User: The target is a carrier domain-containing protein from Streptomyces.

Target sequence: MSETAQNTEDLVLEQFRTYSGNGGMTATDDFFTAGGDSFTAVHASTAISALTGLDLAPSLLFAHRTARALAARIDDALPPGGTTEGTG

Starting minibinder sequence: SNMTPEERIRAFREKYGVKNVREAETLLAAVENLLKVLEANAGGDEDLQRHIAATKRGKAVHEMALAWLKAQ

The two are predicted to dock like this:
């Protein structure tokens, strides 16, 4: 549901802020423009993997450079747990 | 950079929070795997090529500093 996507987005943004060194960046800011690099992307993907239970390769941050985009990708990868698109 | 090996090691540790040789090796290995993926997928994408080039430079500098540290 939307709450799950927002929770994932907030989780990712917190990690992006930590590893970019930019506590003011927003969910639509590019991680690498905000101050991140390939080395910090390794750290960020490791932290996000631990928090989500997924195995997220650092290369995903280059394909999904904002917290919003990466969170959406993460939510698509999660199994359909207690939530369905019931009225499809 | 014209930094001494000791200065390179200190800068690397400070920037990435790496406390010892093992942590430095682990981070550099992960960066190498990342480079392989980026190179396989970048094609003519100039933005990704720019990131690849910057990553290779940083990796090479830190590998030299790490090799010096291991030789002590």
């Amino acid at each position: 549901m939307s709450e799950t996507a927002q929770n994932t987005e907030d989780l990712v943004l917190e990690q992006f802020r930590t590893y970019s060194g930019n506590g003011g960046m927003t969910a639509t800011d590019d991680f690498f423009t905000a101050g991140g690099d390939s080395f910090t992307a390794v750290h960020a993907s490791t932290a996000i993997s631990a928090l989500t239970g997924l195995d997220l390769a650092p290369s995903l941050l280059f394909a999904h450079r904002t917290a919003r985009a990466l969170a959406a990708r993460i939510d698509d990868a999660l199994p359909p747990g207690g939530t369905t698109e019931g009225t499809g | 950079s014209n930094m001494t090996p000791e200065e390179r090691i200190r800068a690397f540790r400070e920037k990435y929070g790496v406390k010892n040789v093992r942590e430095a090796e682990t981070l550099l290995a992960a960066v190498e795997n990342l480079l392989k993926v980026l190179e396989a997928n970048a094609g003519g994408d100039e933005d990704l090529q720019r990131h690849i080039a910057a990553t290779k430079r940083g990796k090479a500098v830190h590998e030299m500093a790490l090799a010096w540290l291991k030789a002590q």

Model: Every structure and binding outcome here comes from computation, not from experiment.

User: What does L28D do to the binder?

Model: It is expected to help. Neither Leu28 nor Asp28, in the binder's second helix, keeps a steady contact with the target, so the contacts do not explain the gain. This mutant becomes the parent sequence, the best design so far and the base for further changes.

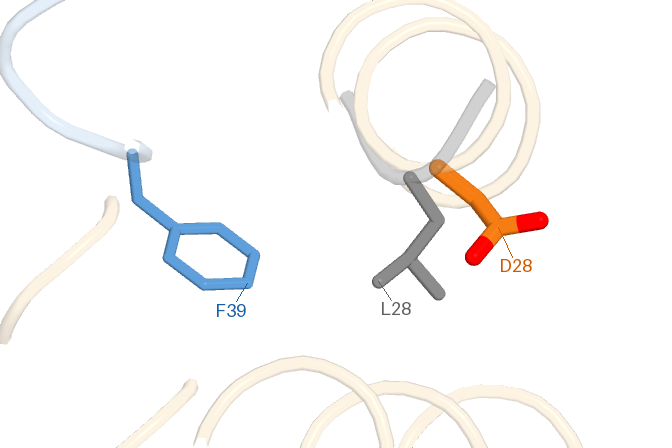
L28D is shown with target Phe39, with the old side chain in gray, the new one in orange and the target residue in blue. Throughout, dashed lines are the polar contacts of just the one model drawn; the text counts only contacts that most of the models share.

User: What about K15H, V31L and G58S together?

Model: Computed binding goes down. In the binder's first helix, His15 loses the salt bridge that Lys15 makes with target Asp37. Leu31 in helix 2 reaches beyond target Phe39 to Ser38 and Val42, and Ser58 in helix 3 rests against Phe39, which glycine only grazes. The lost charge pair or crowding near Phe39 could be responsible, and the parent sequence stays as it is.

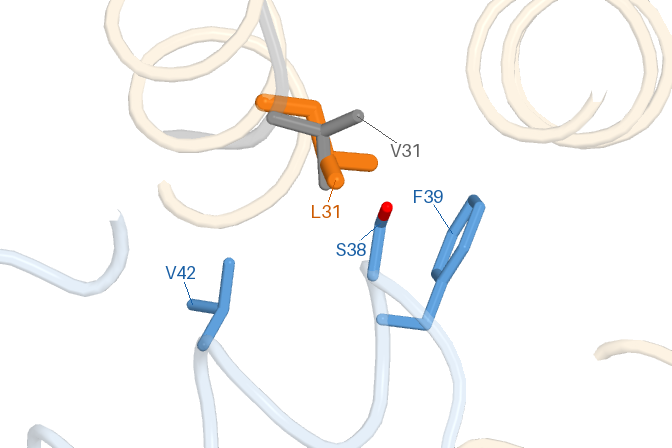
V31L is shown with target Ser38, Phe39 and Val42.

User: How does a mutant with Y16W, A30H and T55V fare?

Model: It scores far below the parent sequence and cannot be placed reliably on the target. In the parent, binder Tyr16 hydrogen-bonds to target Asp37, lies against Asp37, Phe39 and Thr40, and has a backbone hydrogen bond with His43. Binder Ala30 meets target Val42, while binder Thr55 hydrogen-bonds to target Ser38. Removing two hydroxyls and adding bulk may disrupt this fit, though no single change can be blamed from this mutant.

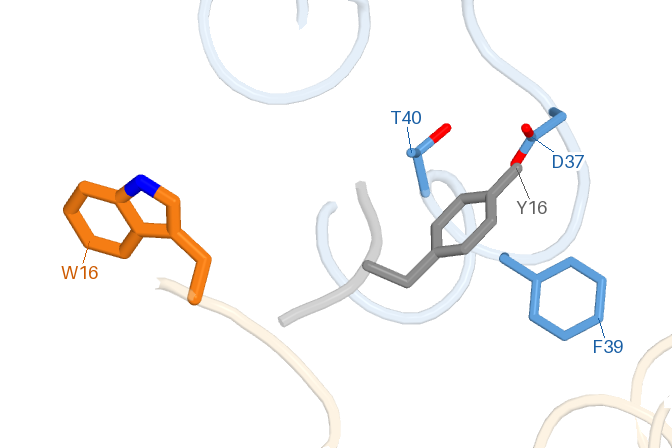
Y16W is overlaid on the parent pose beside target Asp37, Phe39 and Thr40.

User: What happens with P5R?

Model: Computed binding goes up. Position 5 in the binder's first helix has no lasting target contact as either proline or arginine. An effect on the helix or on overall charge is possible, but the contacts offer no explanation. Arg5 joins Asp28 in the parent sequence.

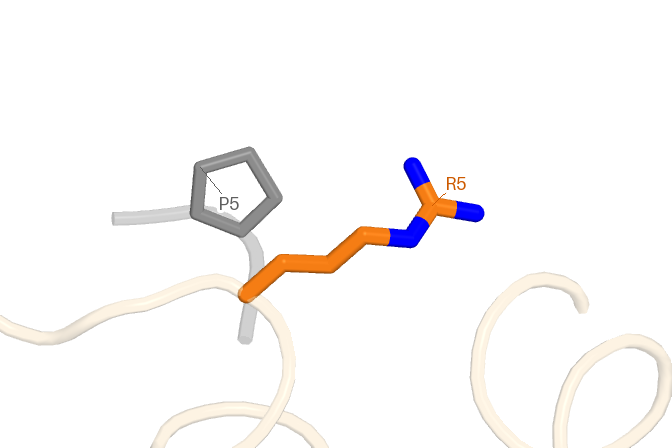
P5R is shown with no target residue close enough to draw.

User: And F12Y, K15R and K59E?

Model: The combination is predicted to be very damaging, and it yields no dependable model of the complex. In the parent sequence, binder Phe12 sits against target Phe39, while binder Lys15 now only brushes target Asp37 and binder Lys59 skims Phe39. A hydroxyl at position 12 may suit the nonpolar contact poorly, and reversing the charge at 59 may add to the cost.

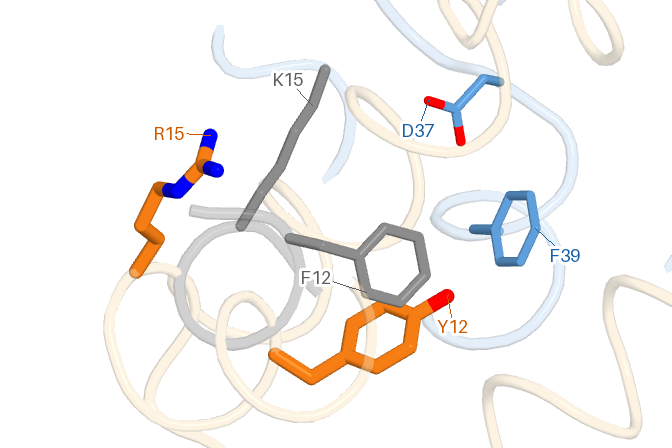
F12Y and K15R are overlaid on the parent pose with target Asp37 and Phe39.

User: What does T55V do alone?

Model: It is expected to hurt a great deal. Binder Thr55, in helix 3, both touches target Ser38 and hydrogen-bonds to it, and with valine the binder's placement becomes uncertain. Valine has nearly the shape of threonine but carries a methyl in place of the hydroxyl, which points to the hydrogen bond as the important feature. This change could also be enough to account for the earlier result with Y16W and A30H.

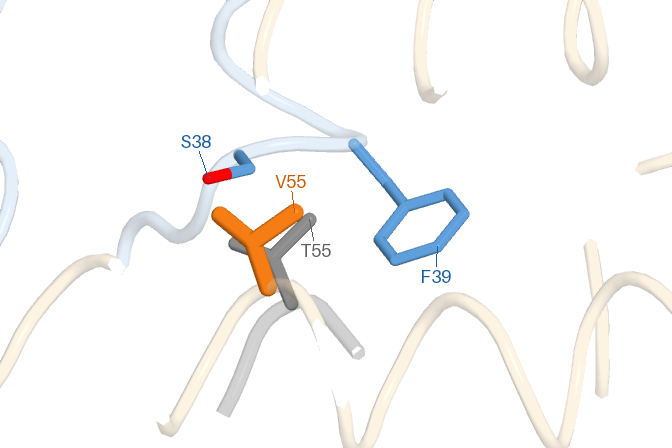
T55V is overlaid on the parent pose next to target Ser38 and Phe39.

User: How about L27F?

Model: Computed binding falls sharply. Leu27, in the binder's second helix, lies against target Phe39, Val42 and His43, and Phe27 meets the same residues. The contacts alone therefore do not explain the drop, although a rigid, flat ring may fit this surface less well than leucine's smaller, branched side chain.

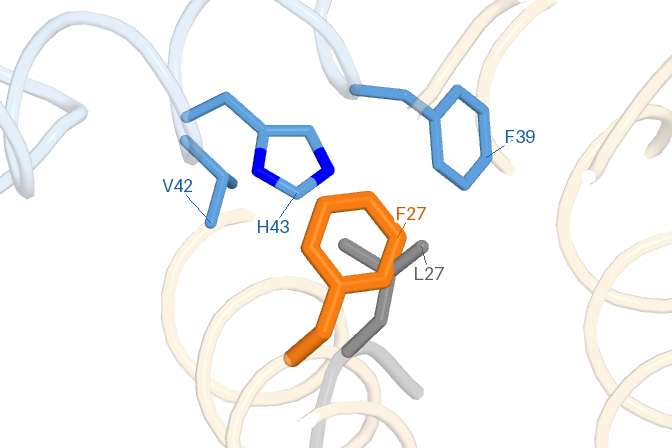
L27F is shown among target Phe39, Val42 and His43.

User: What is the prediction for G58E?

Model: This mutant scores well below the parent sequence. Binder Gly58 hardly reaches target Phe39, whereas Glu58 presses against it, and neighboring Lys59 now does too. However, the glutamate also brings its negative charge close to target Asp37. Repulsion between the carboxylates plausibly outweighs the added contact.

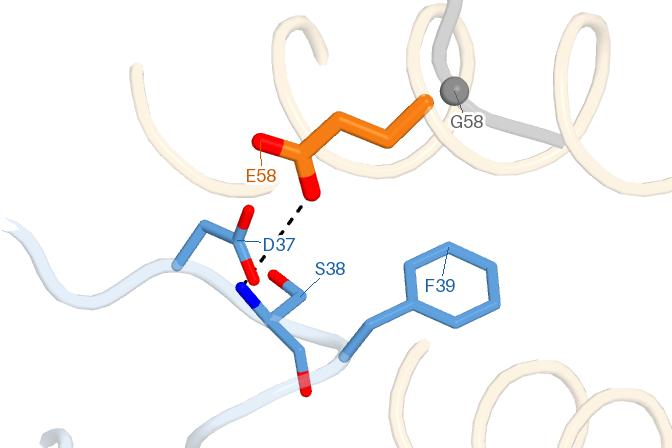
G58E appears with target Asp37, Ser38 and Phe39.

User: What if V31R, D47W and T55Y are combined?

Model: They are predicted to be highly damaging, with no trustworthy bound arrangement. The mutant puts a charge where binder Val31 meets target Phe39, removes the carboxylate that binder Asp47 pairs with target Arg65, and sets a large ring where binder Thr55 bonds to target Ser38. Any of these could contribute.

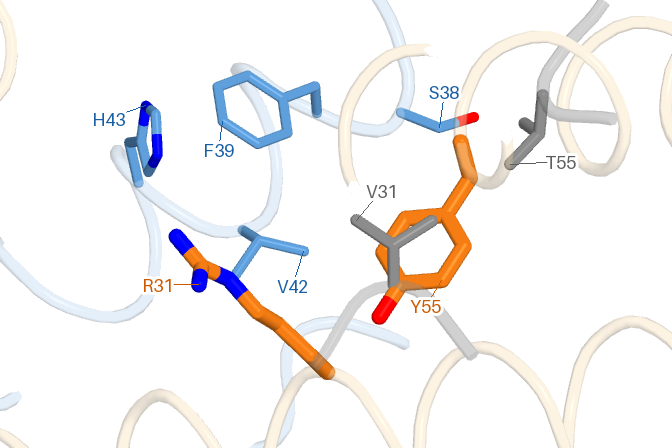
V31R and T55Y are shown with target Ser38, Phe39, Val42 and His43.

User: What about F12R on its own?

Model: Computed binding drops steeply. Binder Phe12 normally lies against the ring of target Phe39, and with arginine the prediction no longer settles on a reliable complex. Trading an aromatic side chain for a flexible, charged one probably takes away nonpolar cover that Phe39 needs.

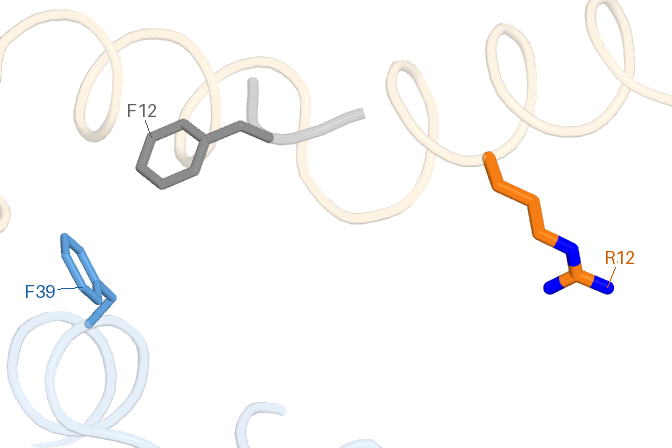
F12R is overlaid on the parent pose beside target Phe39.

User: How do D47S, L48N and K59L compare with the parent sequence?

Model: Together they score below it. All lie in the binder's third helix. Ser47 keeps only a faint contact with target Arg65 in place of the salt bridge, and Asn48 loses leucine's contact with target Phe62. In return, binder Leu59 settles against target Phe39 and binder His51 gains a hydrogen bond to Arg65. Those gains apparently do not make up for the lost charge pair and hydrophobic contact.

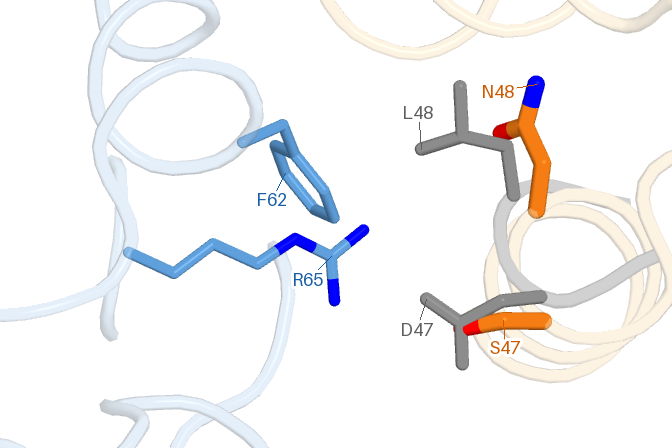
L48N and D47S appear with target Phe62 and Arg65.

User: And V31S, L34Q and T55R?

Model: This set is expected to hurt badly, and the new contacts are too uncertain to describe. Binder Leu34, in helix 2, normally nestles among target Ser38, Pro58, Ser59 and Phe62, while binder Val31 meets target Phe39. Making both polar probably weakens the hydrophobic center of the interface, and arginine is unlikely to reproduce the short hydrogen-bonding reach of Thr55.

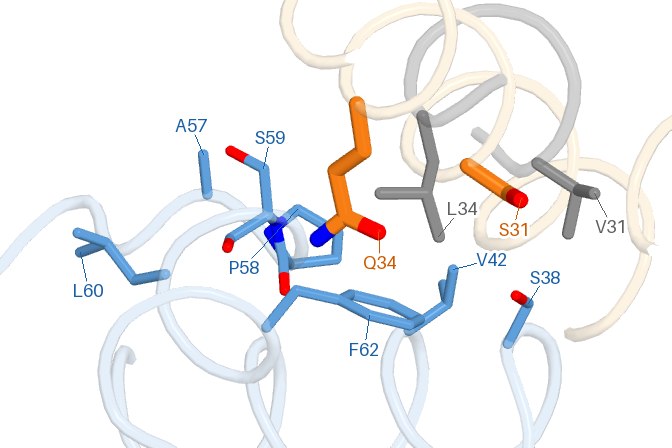
L34Q and V31S are overlaid on the parent pose with target Ser38, Val42, Ala57, Pro58, Ser59, Leu60 and Phe62.

User: What comes of F12D, Y16L and A30R?

Model: Computed binding goes far down, and the binder has no clear position on the target. Asp12 replaces the ring that meets target Phe39 with a charge, and Leu16 lacks tyrosine's hydroxyl for bonding to target Asp37. Arg30 puts a long, charged side chain where alanine fits against target Val42. Each is a plausible cost, but their shares cannot be separated.

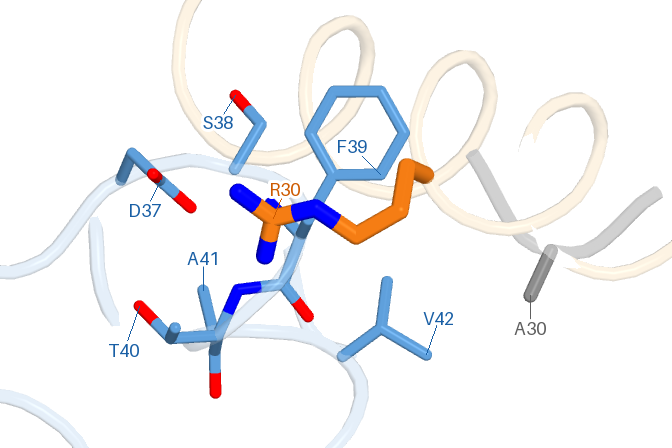
A30R is overlaid on the parent pose with target Asp37, Ser38, Phe39, Thr40, Ala41 and Val42.

User: How does the binder respond to R5Y, V31F and T55V?

Model: The mutant scores far below the parent sequence, without a credible docked structure. Binder position 5 has no steady target contact in the parent, and Phe31 adds bulk where valine meets target Phe39. Because T55V alone causes a large predicted loss, probably through the missing bond to target Ser38, this result says little about the other two changes.

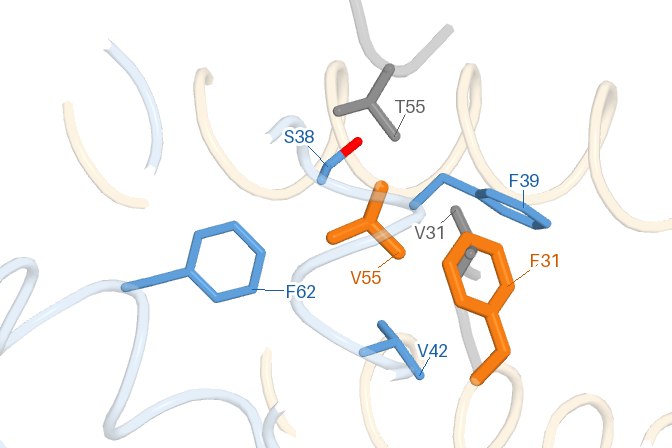
V31F and T55V are shown with target Ser38, Phe39, Val42 and Phe62.

User: What does K15I do?

Model: It is predicted to be severely damaging and leaves the binding mode unresolved. Binder Lys15 makes only glancing contact with target Asp37 in the parent sequence, so the contacts do not account for so large an effect. Longer-range attraction to the aspartate may matter, or a beta-branched isoleucine may sit poorly in this part of helix 1.

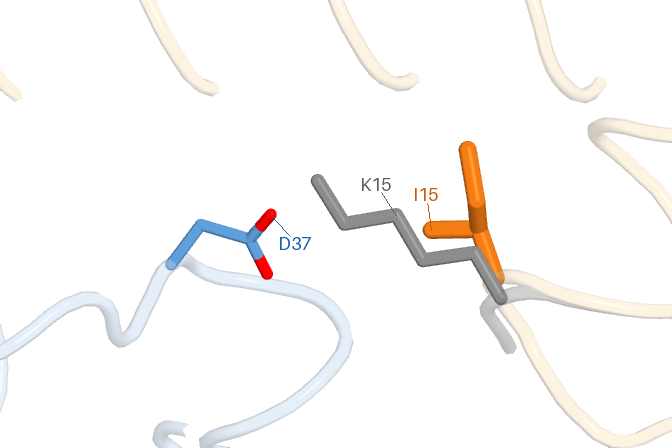
K15I is shown beside target Asp37.

User: What about F12R together with L48F and K59R?

Model: Computed binding goes down heavily, and no convincing complex emerges. In the parent sequence, binder Phe12 rests on target Phe39, binder Leu48 meets target Phe62, and binder Lys59 just reaches Phe39. F12R does comparable harm alone, so the other changes evidently fail to rescue it, and their own effects remain unknown.

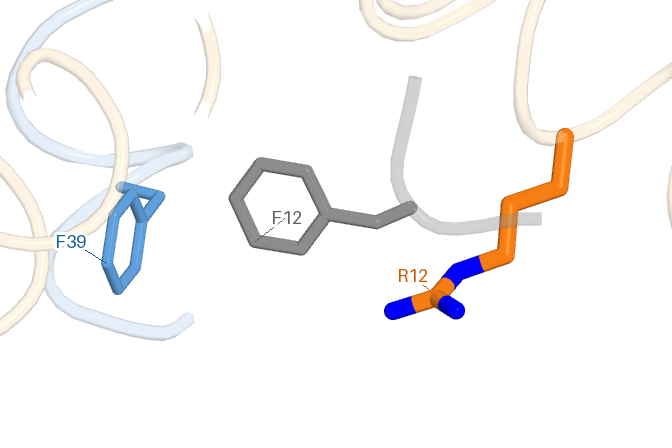
F12R from this mutant is overlaid on the parent pose with target Phe39.

User: How does Y16I fare?

Model: It is expected to hurt greatly. Binder Ile16 keeps the contact with target Phe39 and the backbone hydrogen bond with His43, but it loses tyrosine's hydrogen bond to Asp37 and its contacts with Asp37 and Thr40. Elsewhere, binder Val37 loses touch with target Ser59. Hydrophobicity alone seems insufficient at position 16, where tyrosine supplies both a long ring and a polar tip.

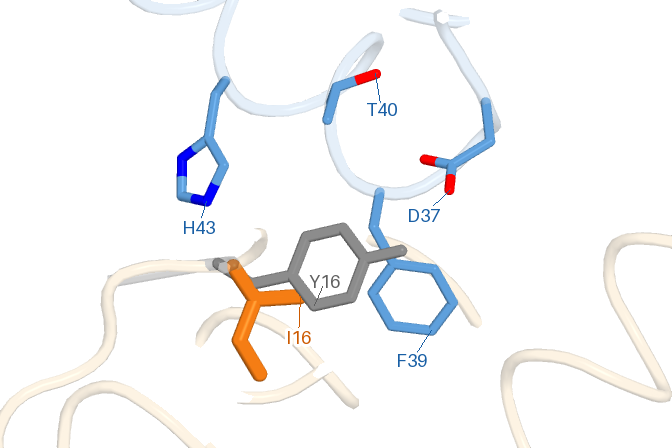
Y16I appears with target Asp37, Phe39, Thr40 and His43.

User: And Y16G, L34F and L38V?

Model: This mutant scores far below the parent sequence, and its placement is unreliable. Gly16 removes the whole side chain that spans target Asp37, Phe39 and Thr40. In binder helix 2, Phe34 enlarges a residue seated among target Ser38, Pro58, Ser59 and Phe62, while Val38 shortens one that reaches Phe62. Given Y16I, the missing tyrosine is a likely contributor, but the other changes are not isolated.

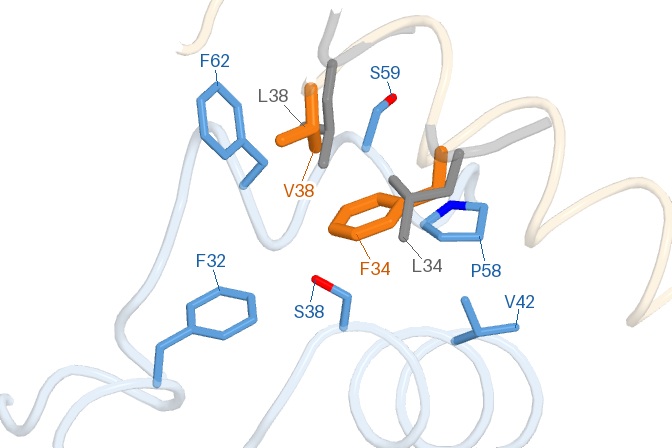
L34F and L38V are shown with target Phe32, Ser38, Val42, Pro58, Ser59 and Phe62.

User: What happens with T26V, A54K and H62L?

Model: The combination is predicted to be advantageous, and all three changes enter the parent sequence. Binder position 26, in helix 2, has no steady target contact before or after. In helix 3, Lys54 lightly touches target Asp37, where alanine has no stable contact, and Leu62 only grazes target Phe39, which His62 contacts more fully. A positive charge near Asp37 may help, as might better packing within the binder, but the contacts do not clearly explain the gain or single out one change.

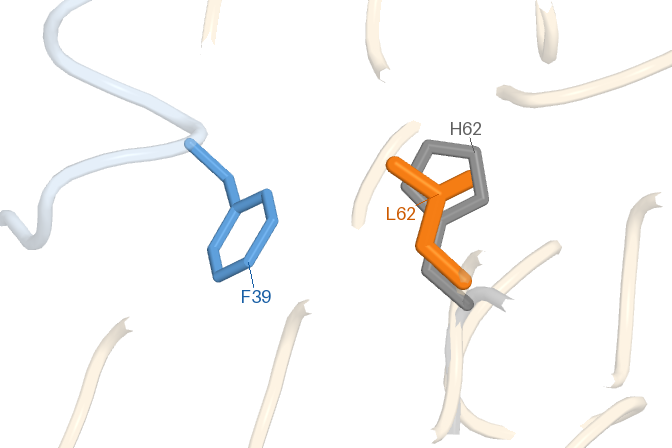
H62L is shown beside target Phe39.

User: Which design is best overall?

Model: It is the one carrying P5R, T26V, L28D, A54K and H62L. It scores far above the starting design, and its interface is predicted with confidence.

Final sequence: SNMTREERIRAFREKYGVKNVREAEVLDAAVENLLKVLEANAGGDEDLQRHIAKTKRGKAVLEMALAWLKAQ

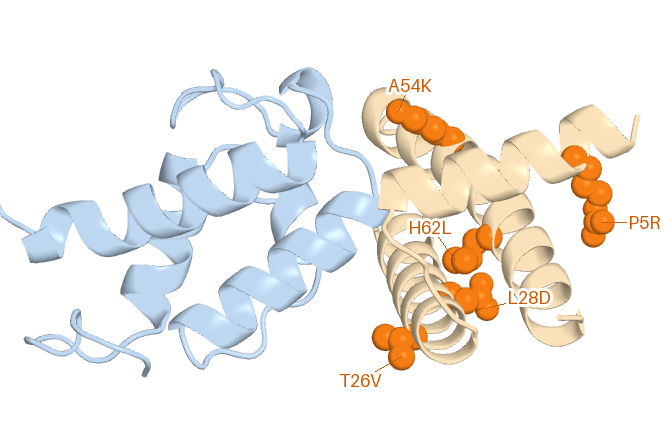
The whole final complex is shown with the target in pale blue, the binder in pale orange and the side chains that differ from the start as orange spheres.

User: What does this target want from a binder?

Model: The predictions favor closely fitted nonpolar side chains around target Phe39 and Phe62. Binder Phe12, Tyr16, Leu27 and Val31 surround Phe39, with the small Ala30 against target Val42. Binder Leu34, Leu38, Leu48 and His51 gather around Phe62, with Val37 against target Ser59. Single changes support an aromatic ring at 12 and leucine over phenylalanine at 27, whereas the evidence at 30, 31, 34, 38 and 48 comes only from combined changes.

They also favor well-placed polar groups: tyrosine at 16 for target Asp37, threonine at 55 for target Ser38 and, less certainly, aspartate at 47 for target Arg65. Lysine at 15 is worth keeping despite its light contact.

The predictions argue against removing those hydroxyls, putting a charge at 12, enlarging Leu27 or placing an acid at 58 near target Asp37. The computed gains all come from changes at the edge of the interface or away from it, with the central side chains left intact.